# A helical minibinder against a DjlA N-terminal domain-containing protein

The surface covered by this binder combined an acidic stretch of helix, an adjoining pair of leucines, and a helical patch of nonpolar side chains around an arginine. It belonged to a co-chaperone DjlA N-terminal domain-containing protein from Magnetospirillum.

Target sequence: MFTKEFSLEQRIAACKMCYRMIVADHRVRETEHEILDDIELLMGLRGRISREDLAIAPDLAVFDTDRSRVAVMLQLFAVAFADRQIHDDELEILRRYAHAFGLTAEKFEEIATWGRRHSVLFEQARDIINV

Starting minibinder, 90 residues: SEEEELRAKIASFFALIQRTIEALERSPDPEEREDGAALAEARDVYLERLDRKFARGASLATIRRAFLRAVNYHLRNFWPGIEETLRAEQ

Predicted starting complex, target first:
């Protein structure tokens, strides 16, 4: 959703950020191939990201406005809350990204609160469609 | 019969997604047509993943988890179109 406004370089960086966040969570049961498919699909980068690319750290400088920094954090929280309550390992990485972006603790908590509320909305949507 | 119930839920969900794709593809709004193409790509990825898990004999718990991930992805990224389909069908 937030990725429609991202440049190609921002999408590539966001992929790397998502991957690192997801693999930090040792509870992950999806195969690496499934994780990559999901991230590439989300970022509109199907077939354009290699495992060699993922070894290179994300270039956080591509998020050069407060709007873009907040947008990628919102996207990461949406991913982190997708299936489960967010894990401490994922939160630790998200806090490191927020710190690198210069976001205040207050802004970080606003984004996290949004992510939690967003997750609850889609639990209700699942009830509507009876799944 | 738990498997039969799960397959019915999967079929019902992806039928809703298919109707949503068709509605978006007919839209005069090019942004909605782009959303339709993206939704069709997502559908193909997740349905193929579910089909593979059935074919390999994965447990129903594993398949339910994969289905929940598919549902969450589609609802999070395509809710306006899905909501409109649901509304139009009332």
């Amino acid at each position: 959703m937030f990725t429609k406004e991202f440049s190609l370089e921002q999408r590539i960086a966001a992929c790397k950020m998502c991957y690192r966040m997801i693999v930090a969570d040792h509870r992950v049961r999806e195969t690496e191939h499934e994780i990559l498919d999901d991230i590439e699909l989300l970022m509109g980068l199907r077939g354009r990201i290699s495992r060699e690319d993922l070894a290179i750290a994300p270039d956080l400088a591509v998020f050069d406005t407060d709007r873009s920094r907040v947008a990628v954090m919102l996207q990461l929280f949406a991913v982190a809350f997708a299936d489960r309550q967010i894990h401490d390992d994922e939160l630790e990485i998200l806090r490191r990204y927020a710190h690198a972006f210069g976001l205040t603790a207050e802004k970080f908590e606003e984004i996290a609160t949004w992510g939690r509320r967003h997750s609850v909305l889609f639990e209700q949507a699942r009830d509507i469609i009876n799944v | 019969s738990e498997e039969e119930e799960l397959r019915a839920k999967i079929a019902s969900f992806f039928a809703l997604i298919q109707r949503t794709i068709e509605a978006l593809e007919r839209s005069p709004d090019p942004e909605e047509r782009e959303d339709g193409a993206a939704l069709a790509e997502a559908r193909d990825v997740y349905l193929e993943r579910l089909d593979r898990k059935f074919a390999r004999g994965a447990s129903l718990a594993t398949i339910r988890r994969a289905f929940l991930r598919a549902v969450n992805y589609h609802l999070r990224n395509f809710w306006p179109g899905i909501e409109e389909t649901l509304r139009a069908e009332q």

The binder's second helix lay against target Glu34, Asp38 and Leu41. Its third helix reached from the target's Leu41 and Leu42 past Asp83 to the patch formed by Phe122, Ala125, Arg126 and Ile129. Every structure and binding outcome described here was computed, not measured. Each design was made from the best one so far, called the reference, and compared with it.

## Design 1: K53N and N72Q

K53N with N72Q sharply decreased predicted affinity. In helix 2, Asn53 lost the lysine's salt bridge to target Glu34. In helix 3, Asn72 had hydrogen-bonded to target Asp83, Arg126 and the Ala82 backbone, whereas the longer glutamine only rested against Phe122. Either polar loss could have mattered, and the starting design remained the reference.

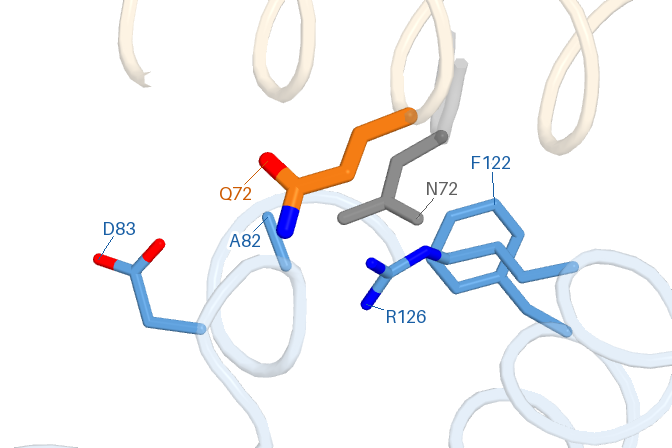
N72Q, with the old side chain gray, the new one orange, and target Ala82, Asp83, Phe122 and Arg126 blue. Here and below, any dashes link polar atoms that lie close in one sampled model; the description keeps to bonds found in a majority of the models.

## Design 2: F67L and L75I

Predicted affinity decreased with F67L and L75I, both in helix 3, and neither was kept. The smaller Leu67 gave up contact with target Val131. Ile75 retained the leucine's partners, but binder Arg69 lost its salt bridge to target Asp83, so even conservative exchanges seemed able to disturb neighbouring contacts.

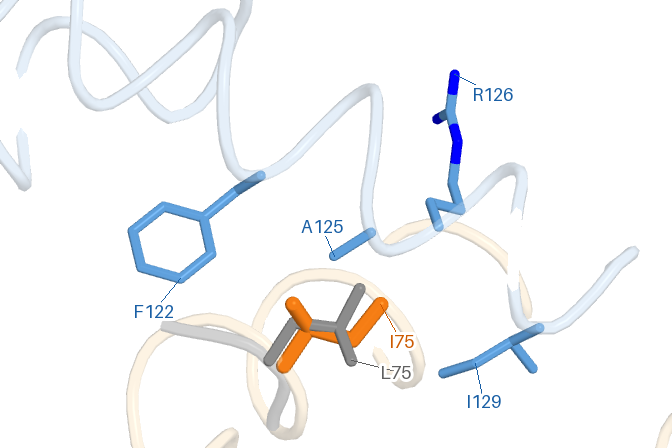
L75I beside target Phe122, Ala125, Arg126 and Ile129.

## Design 3: L68R and Y73F

L68R and Y73F, both in helix 3, increased predicted affinity and were carried forward in a new reference. Phe73 stayed against target Leu41 and Leu42, natural partners for a nonpolar ring, but lacked the tyrosine's hydrogen bond to the Leu42 backbone. Arg68 replaced a nonpolar contact with target Arg126 by a nearby like charge, and binder Arg65 came against target Arg29. These contacts did not readily explain the gain.

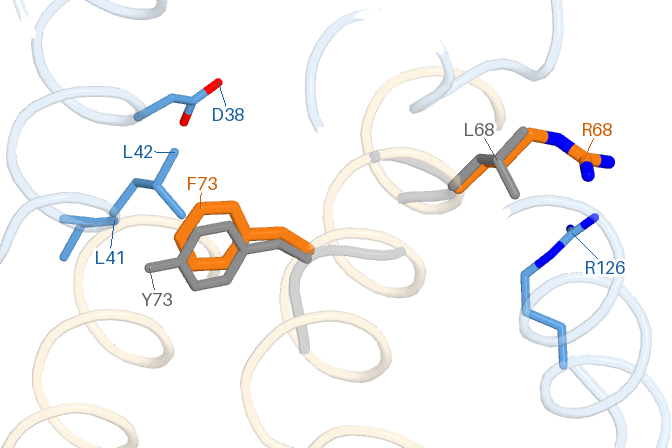
Y73F and L68R with target Asp38, Leu41, Leu42 and Arg126.

## Design 4: A37P and A38D

With A37P and A38D in helix 2, predicted affinity was essentially unchanged, and the reference stood. Position 37 made no lasting target contact as alanine or proline. The binder's new Asp38 formed a salt bridge with target Lys4, which perhaps added little or was offset by proline's tendency to disturb helices.

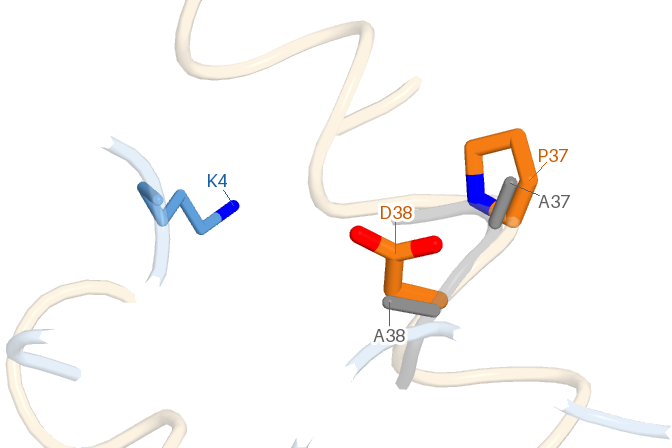
A38D and A37P shown with target Lys4.

## Design 5: R65M and V71K

The helix 3 pair R65M and V71K decreased predicted affinity and was dropped. Met65 lost the arginine's contact with target Arg29 and its salt bridge to Glu30. Val71 had touched target Arg126 and Val131; lysine reached Arg126 and Asn130, bringing a possibly unfavorable positive charge beside the arginine. Binder Phe13 also parted from target Ile129.

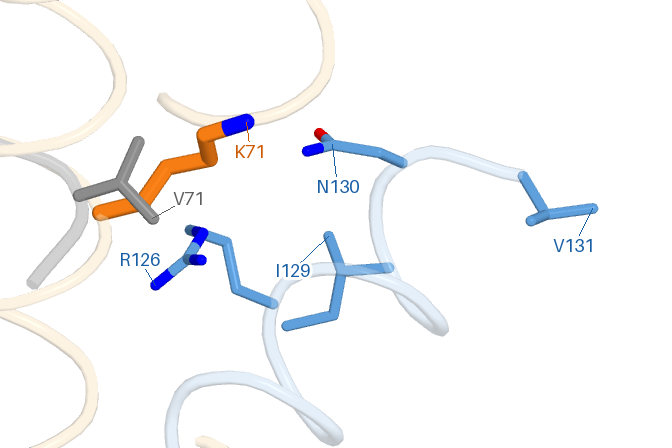
V71K near target Arg126, Ile129, Asn130 and Val131.

## Design 6: R68T and R69K

R68T and R69K left predicted affinity about level and were not adopted. Thr68 removed the like charge near target Arg126 and only grazed that residue. Lys69 preserved the salt bridges to target Glu30 and Asp38 but not to Asp83, while binder Glu31 gained one to target Lys4. Retaining a positive charge among these acids may have been sufficient.

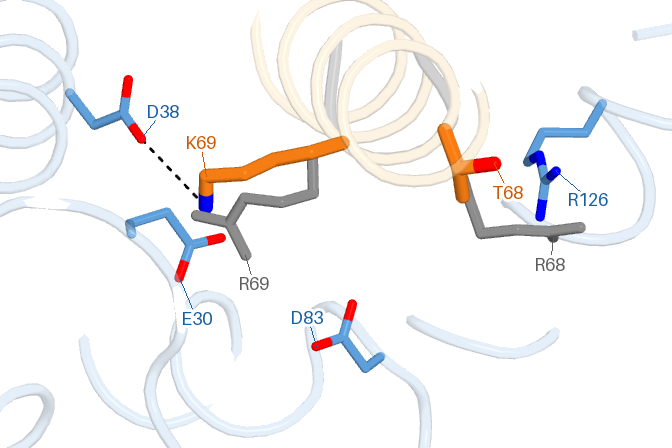
R69K and R68T with target Glu30, Asp38, Asp83 and Arg126.

## Design 7: F73Y and R76Q

Predicted affinity held steady under F73Y and R76Q, leaving the reference in place. Tyr73 regained its hydrogen bond to the target's Leu42 backbone while still covering both leucines. Further along helix 3, Gln76 kept contact with target Phe122 and touched His118 without the arginine's hydrogen bond. The effects may have been small or have cancelled.

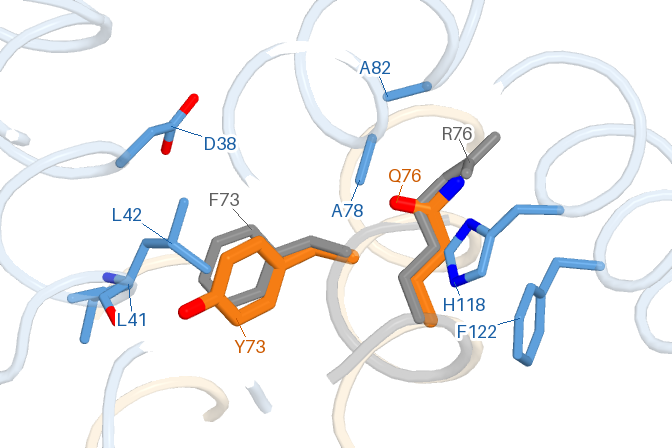
R76Q and F73Y with target Leu41, Leu42, His118, Phe122 and their neighbours.

## Design 8: Y46R and F73M

Y46R and F73M brought a large decrease in predicted affinity and were discarded. Binder Tyr46, in helix 2, had hydrogen-bonded to target Asp38 and leaned on Leu41; arginine offered only a salt bridge to Asp38. Met73 held neither target leucine. The new charge pair apparently could not make up for removing both rings from the leucine patch.

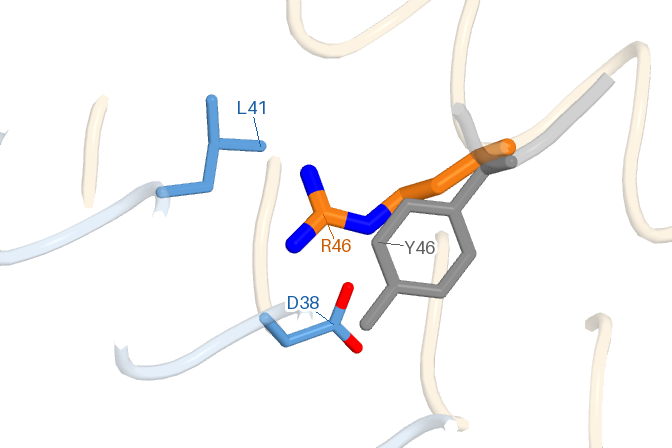
Y46R beside target Asp38 and Leu41.

## Design 9: E32L and N72T

After E32L and N72T, predicted affinity decreased, so the reference was retained. Position 32 in helix 2 had no stable target partner before or after. Thr72 kept the hydrogen bond to target Arg126 but merely touched Ala82, whose backbone the asparagine had bonded. As in design 1, this suggested that asparagine's length and amide group suited the site.

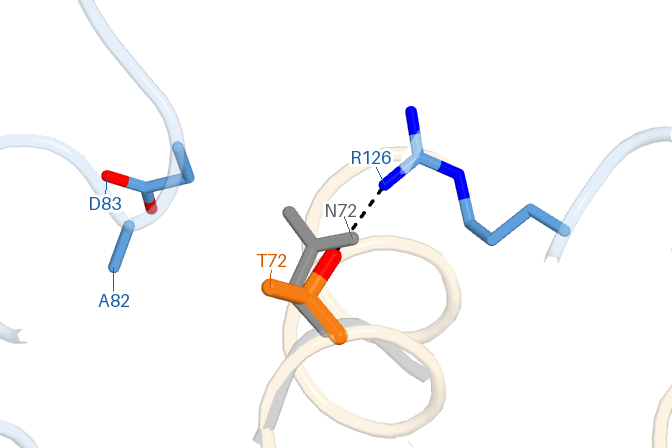
N72T among target Ala82, Asp83 and Arg126.

## Design 10: E41V and R76L

Combining E41V with R76L decreased predicted affinity, and both were set aside. Binder Glu41, in helix 2, had lain against target Leu41 and formed a salt bridge with target Arg46; valine scarcely reached either. Leu76 exchanged the hydrogen bond to target His118 for contacts with Ala78 and Val79, still touching Phe122. The added nonpolar contact seemed not to repay the polar losses.

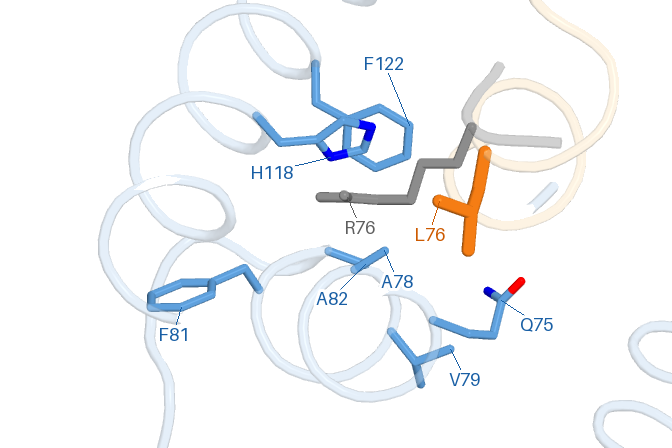
R76L with target residues including Ala78, Val79, His118 and Phe122.

## Design 11: R49M and F67Y

R49M and F67Y produced a decrease in predicted affinity and were not kept. From helix 2, Arg49 had lain along target Glu34, hydrogen-bonded to its backbone and paired with Asp38. Uncharged methionine did none of this, a plausible cost on an acidic surface. Tyr67 also lost contact with target Val131, so the cause could not be assigned to one position.

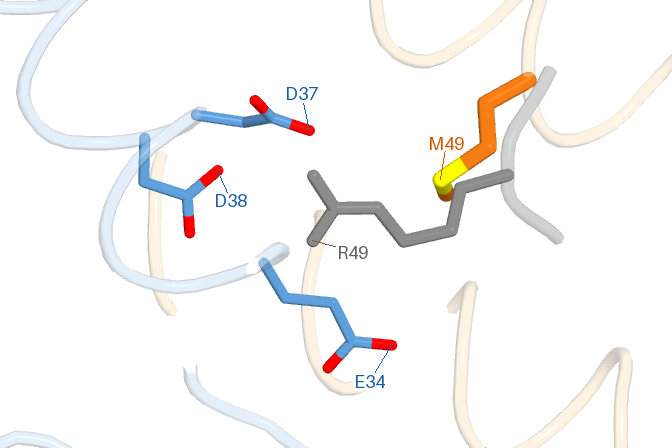
R49M opposite target Glu34, Asp37 and Asp38.

## Design 12: V45F and R76G

Predicted affinity increased with V45F and R76G, and this design became the reference. In helix 2, Val45 had touched target Asp37 and Leu41, and the broader phenyl ring extended to Asp38 and Arg46 as well. Binder Ala42 and Tyr46 meanwhile lost contact with Leu41. Gly76 gave up the hydrogen bond to target His118 and only brushed Met1 and Phe122. Wider coverage by the ring was a plausible explanation, although neither substitution was tested alone.

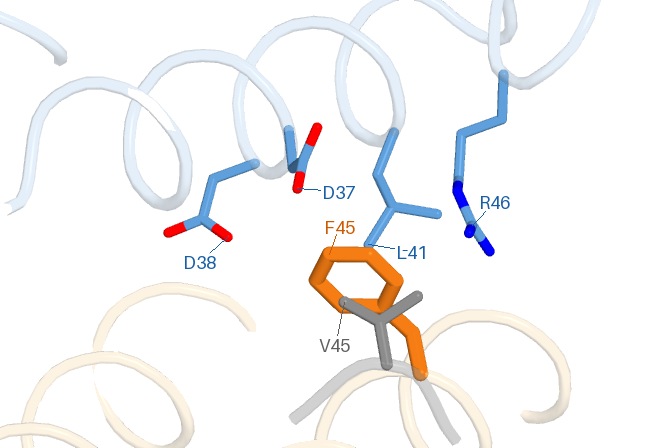
V45F against target Asp37, Asp38, Leu41 and Arg46.

## Design 13: E41R and R49Q

With E41R and R49Q, predicted affinity decreased steeply, and the pair was rejected. Arg41 lost the glutamate's contact with target Leu41. Gln49, though polar, reproduced none of the arginine's interactions with target Glu34 and Asp38. Together with design 11, this pointed to a need for a long, positively charged side chain at position 49.

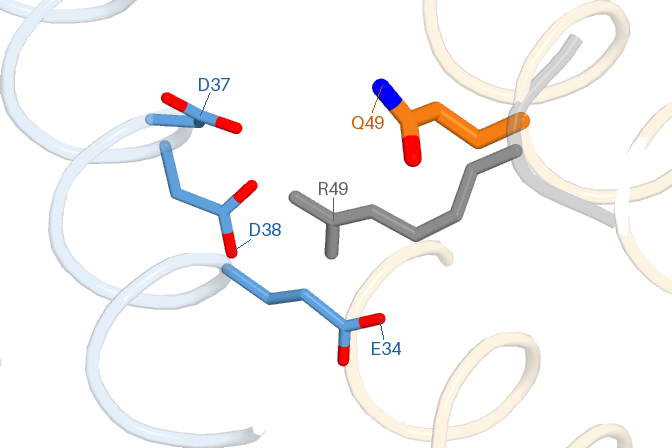
R49Q with target Glu34, Asp37 and Asp38.

## Design 14: F45L and R68K

F45L and R68K greatly decreased predicted affinity and went no further. Leu45 touched target Asp37 but lost the ring's contacts with Asp38, Leu41 and Arg46. Lys68 had no persistent contact, where arginine had sat near target Arg126. Hydrophobicity alone may have been insufficient at position 45, with shape and reach also counting.

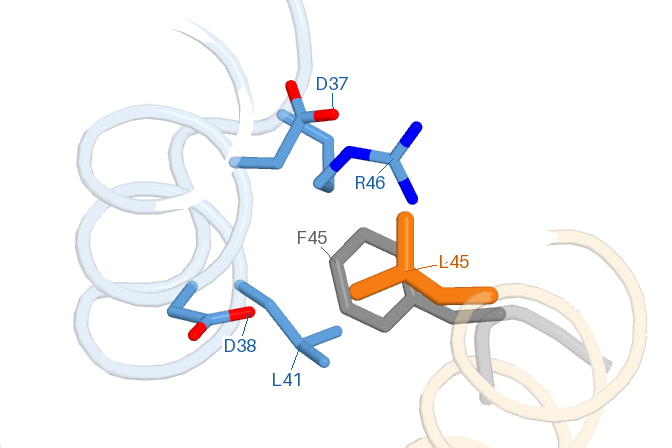
F45L beside target Asp37, Asp38, Leu41 and Arg46.

## Design 15: K53R and R68G

For K53R with R68G, the decrease in predicted affinity was large, and the reference stayed. Arg53 formed salt bridges with target Glu30 and Asp38 in place of the lysine's bridge to Glu34, and the Gly68 backbone hydrogen-bonded to target Arg126. The whole binder shifted, breaking the links from its Asp35 to target Lys4 and from its Tyr46 hydroxyl to target Asp38. The new bonds seemed to come at the expense of the overall fit.

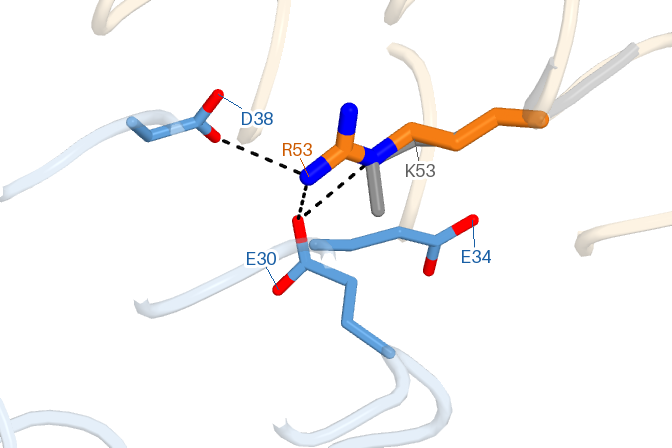
K53R with target Glu30, Glu34 and Asp38, the old binder superimposed on the new pose.

## Design 16: F13Y and R68E

Predicted affinity decreased when F13Y was paired with R68E, and neither was retained. In helix 1, Tyr13 kept the contact with target Ile129 and added Val131. Glu68 removed the like charge beside target Arg126 but formed no salt bridge with it. The contacts left this outcome unexplained.

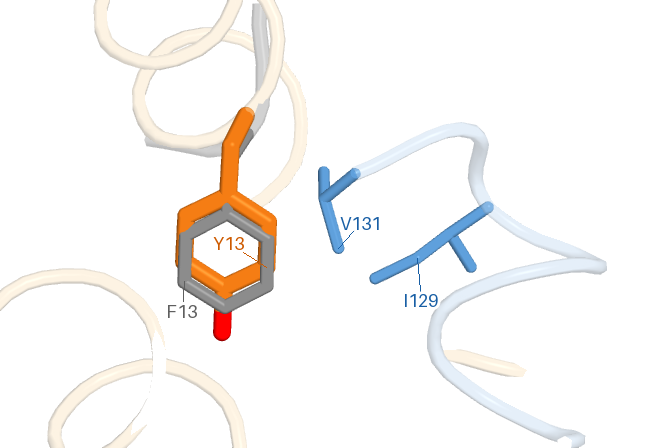
F13Y near target Ile129 and Val131.

## Design 17: F13S and F45Y

F13S and F45Y together decreased predicted affinity and were dropped. The small Ser13 hardly reached target Ile129, on which phenylalanine had rested. Tyr45 kept the ring's contacts and added hydrogen bonds to target Asp38 and the backbone of Asp37 and Asp38. Lost nonpolar contact at position 13, or the cost of stripping water from the tyrosine hydroxyl, may have outweighed those bonds.

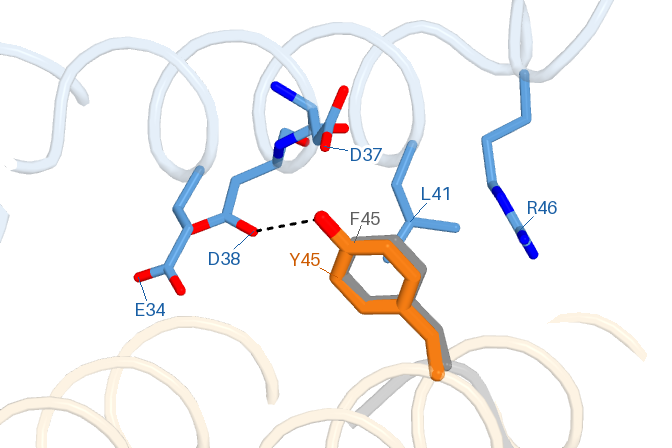
F45Y among target Glu34, Asp37, Asp38, Leu41 and Arg46.

## Design 18: K53H and F73Y

K53H and F73Y made no appreciable difference to predicted affinity and were not carried forward. His53 replaced the salt bridge to target Glu34 with a hydrogen bond, while binder Arg49 gained a bridge to that glutamate, possibly compensating. Tyr73 again added a bond to the target's Leu42 backbone without evident net benefit.

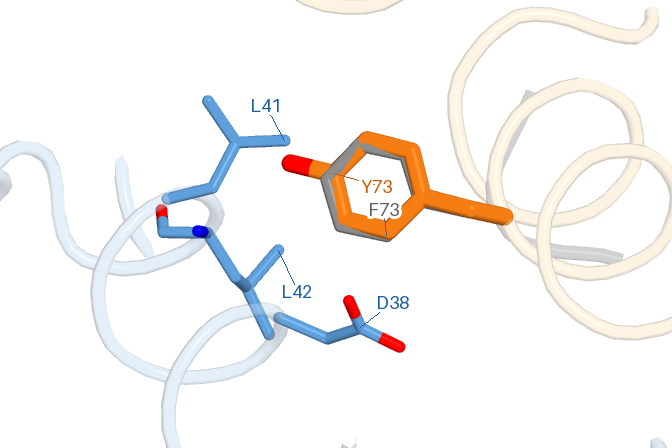
F73Y beside target Asp38, Leu41 and Leu42.

## Design 19: L75F and L86V

The helix 3 substitutions L75F and L86V decreased predicted affinity, leaving the reference unchanged. Leu75 had nestled against target Ala125, Arg126 and Ile129, whereas phenylalanine found no stable contact. Val86 only skimmed Ile129, which the longer leucine had reached. One side chain was perhaps too bulky and the other too short.

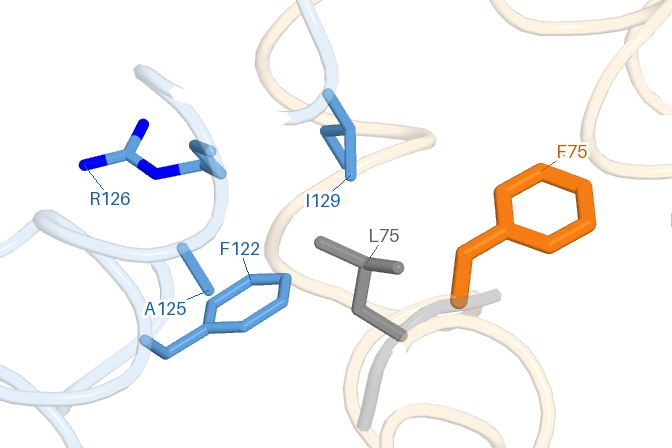
L75F with target Phe122, Ala125, Arg126 and Ile129.

## The resulting binder

Design 12 was the best overall, carrying V45F, L68R, Y73F and R76G. Its predicted affinity exceeded that of the starting design, and its interface was modelled with confidence.

Final sequence: SEEEELRAKIASFFALIQRTIEALERSPDPEEREDGAALAEARDFYLERLDRKFARGASLATIRRAFRRAVNFHLGNFWPGIEETLRAEQ

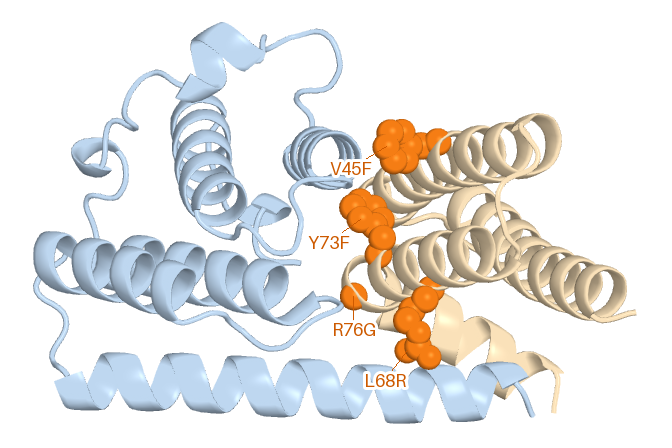
The final complex, with the target pale blue, the binder pale orange and side chains that differ from the start as orange spheres.

## What the predictions favored

Because substitutions came in pairs, preferences at single positions remained inferences. Along the target's acidic helix, the predictions favored binder Arg49 facing Glu34 and Asp38, a positive charge at position 69, and lysine or histidine at 53 to engage Glu34. Around target Asp38, Leu41 and Leu42, they favored aromatic rings on the binder: Phe45, Tyr46, and phenylalanine or tyrosine at 73.

Further along the interface, binder Asn72 supplied hydrogen bonds to target Asp83 and Arg126, while binder Phe13, Val71, Leu75 and Leu86 provided nonpolar cover for the patch around target Ile129. Position 76 did not need a large side chain, and arginine at 68 was acceptable despite the neighbouring positive charge.

The changes to avoid, by these predictions, were neutralizing Arg49, replacing Asn72, removing the rings around the leucine patch, and reshaping the nonpolar side chains facing Ile129. An extra hydrogen bond or salt bridge was no reliable sign of higher predicted affinity, particularly when existing contacts were lost along with it.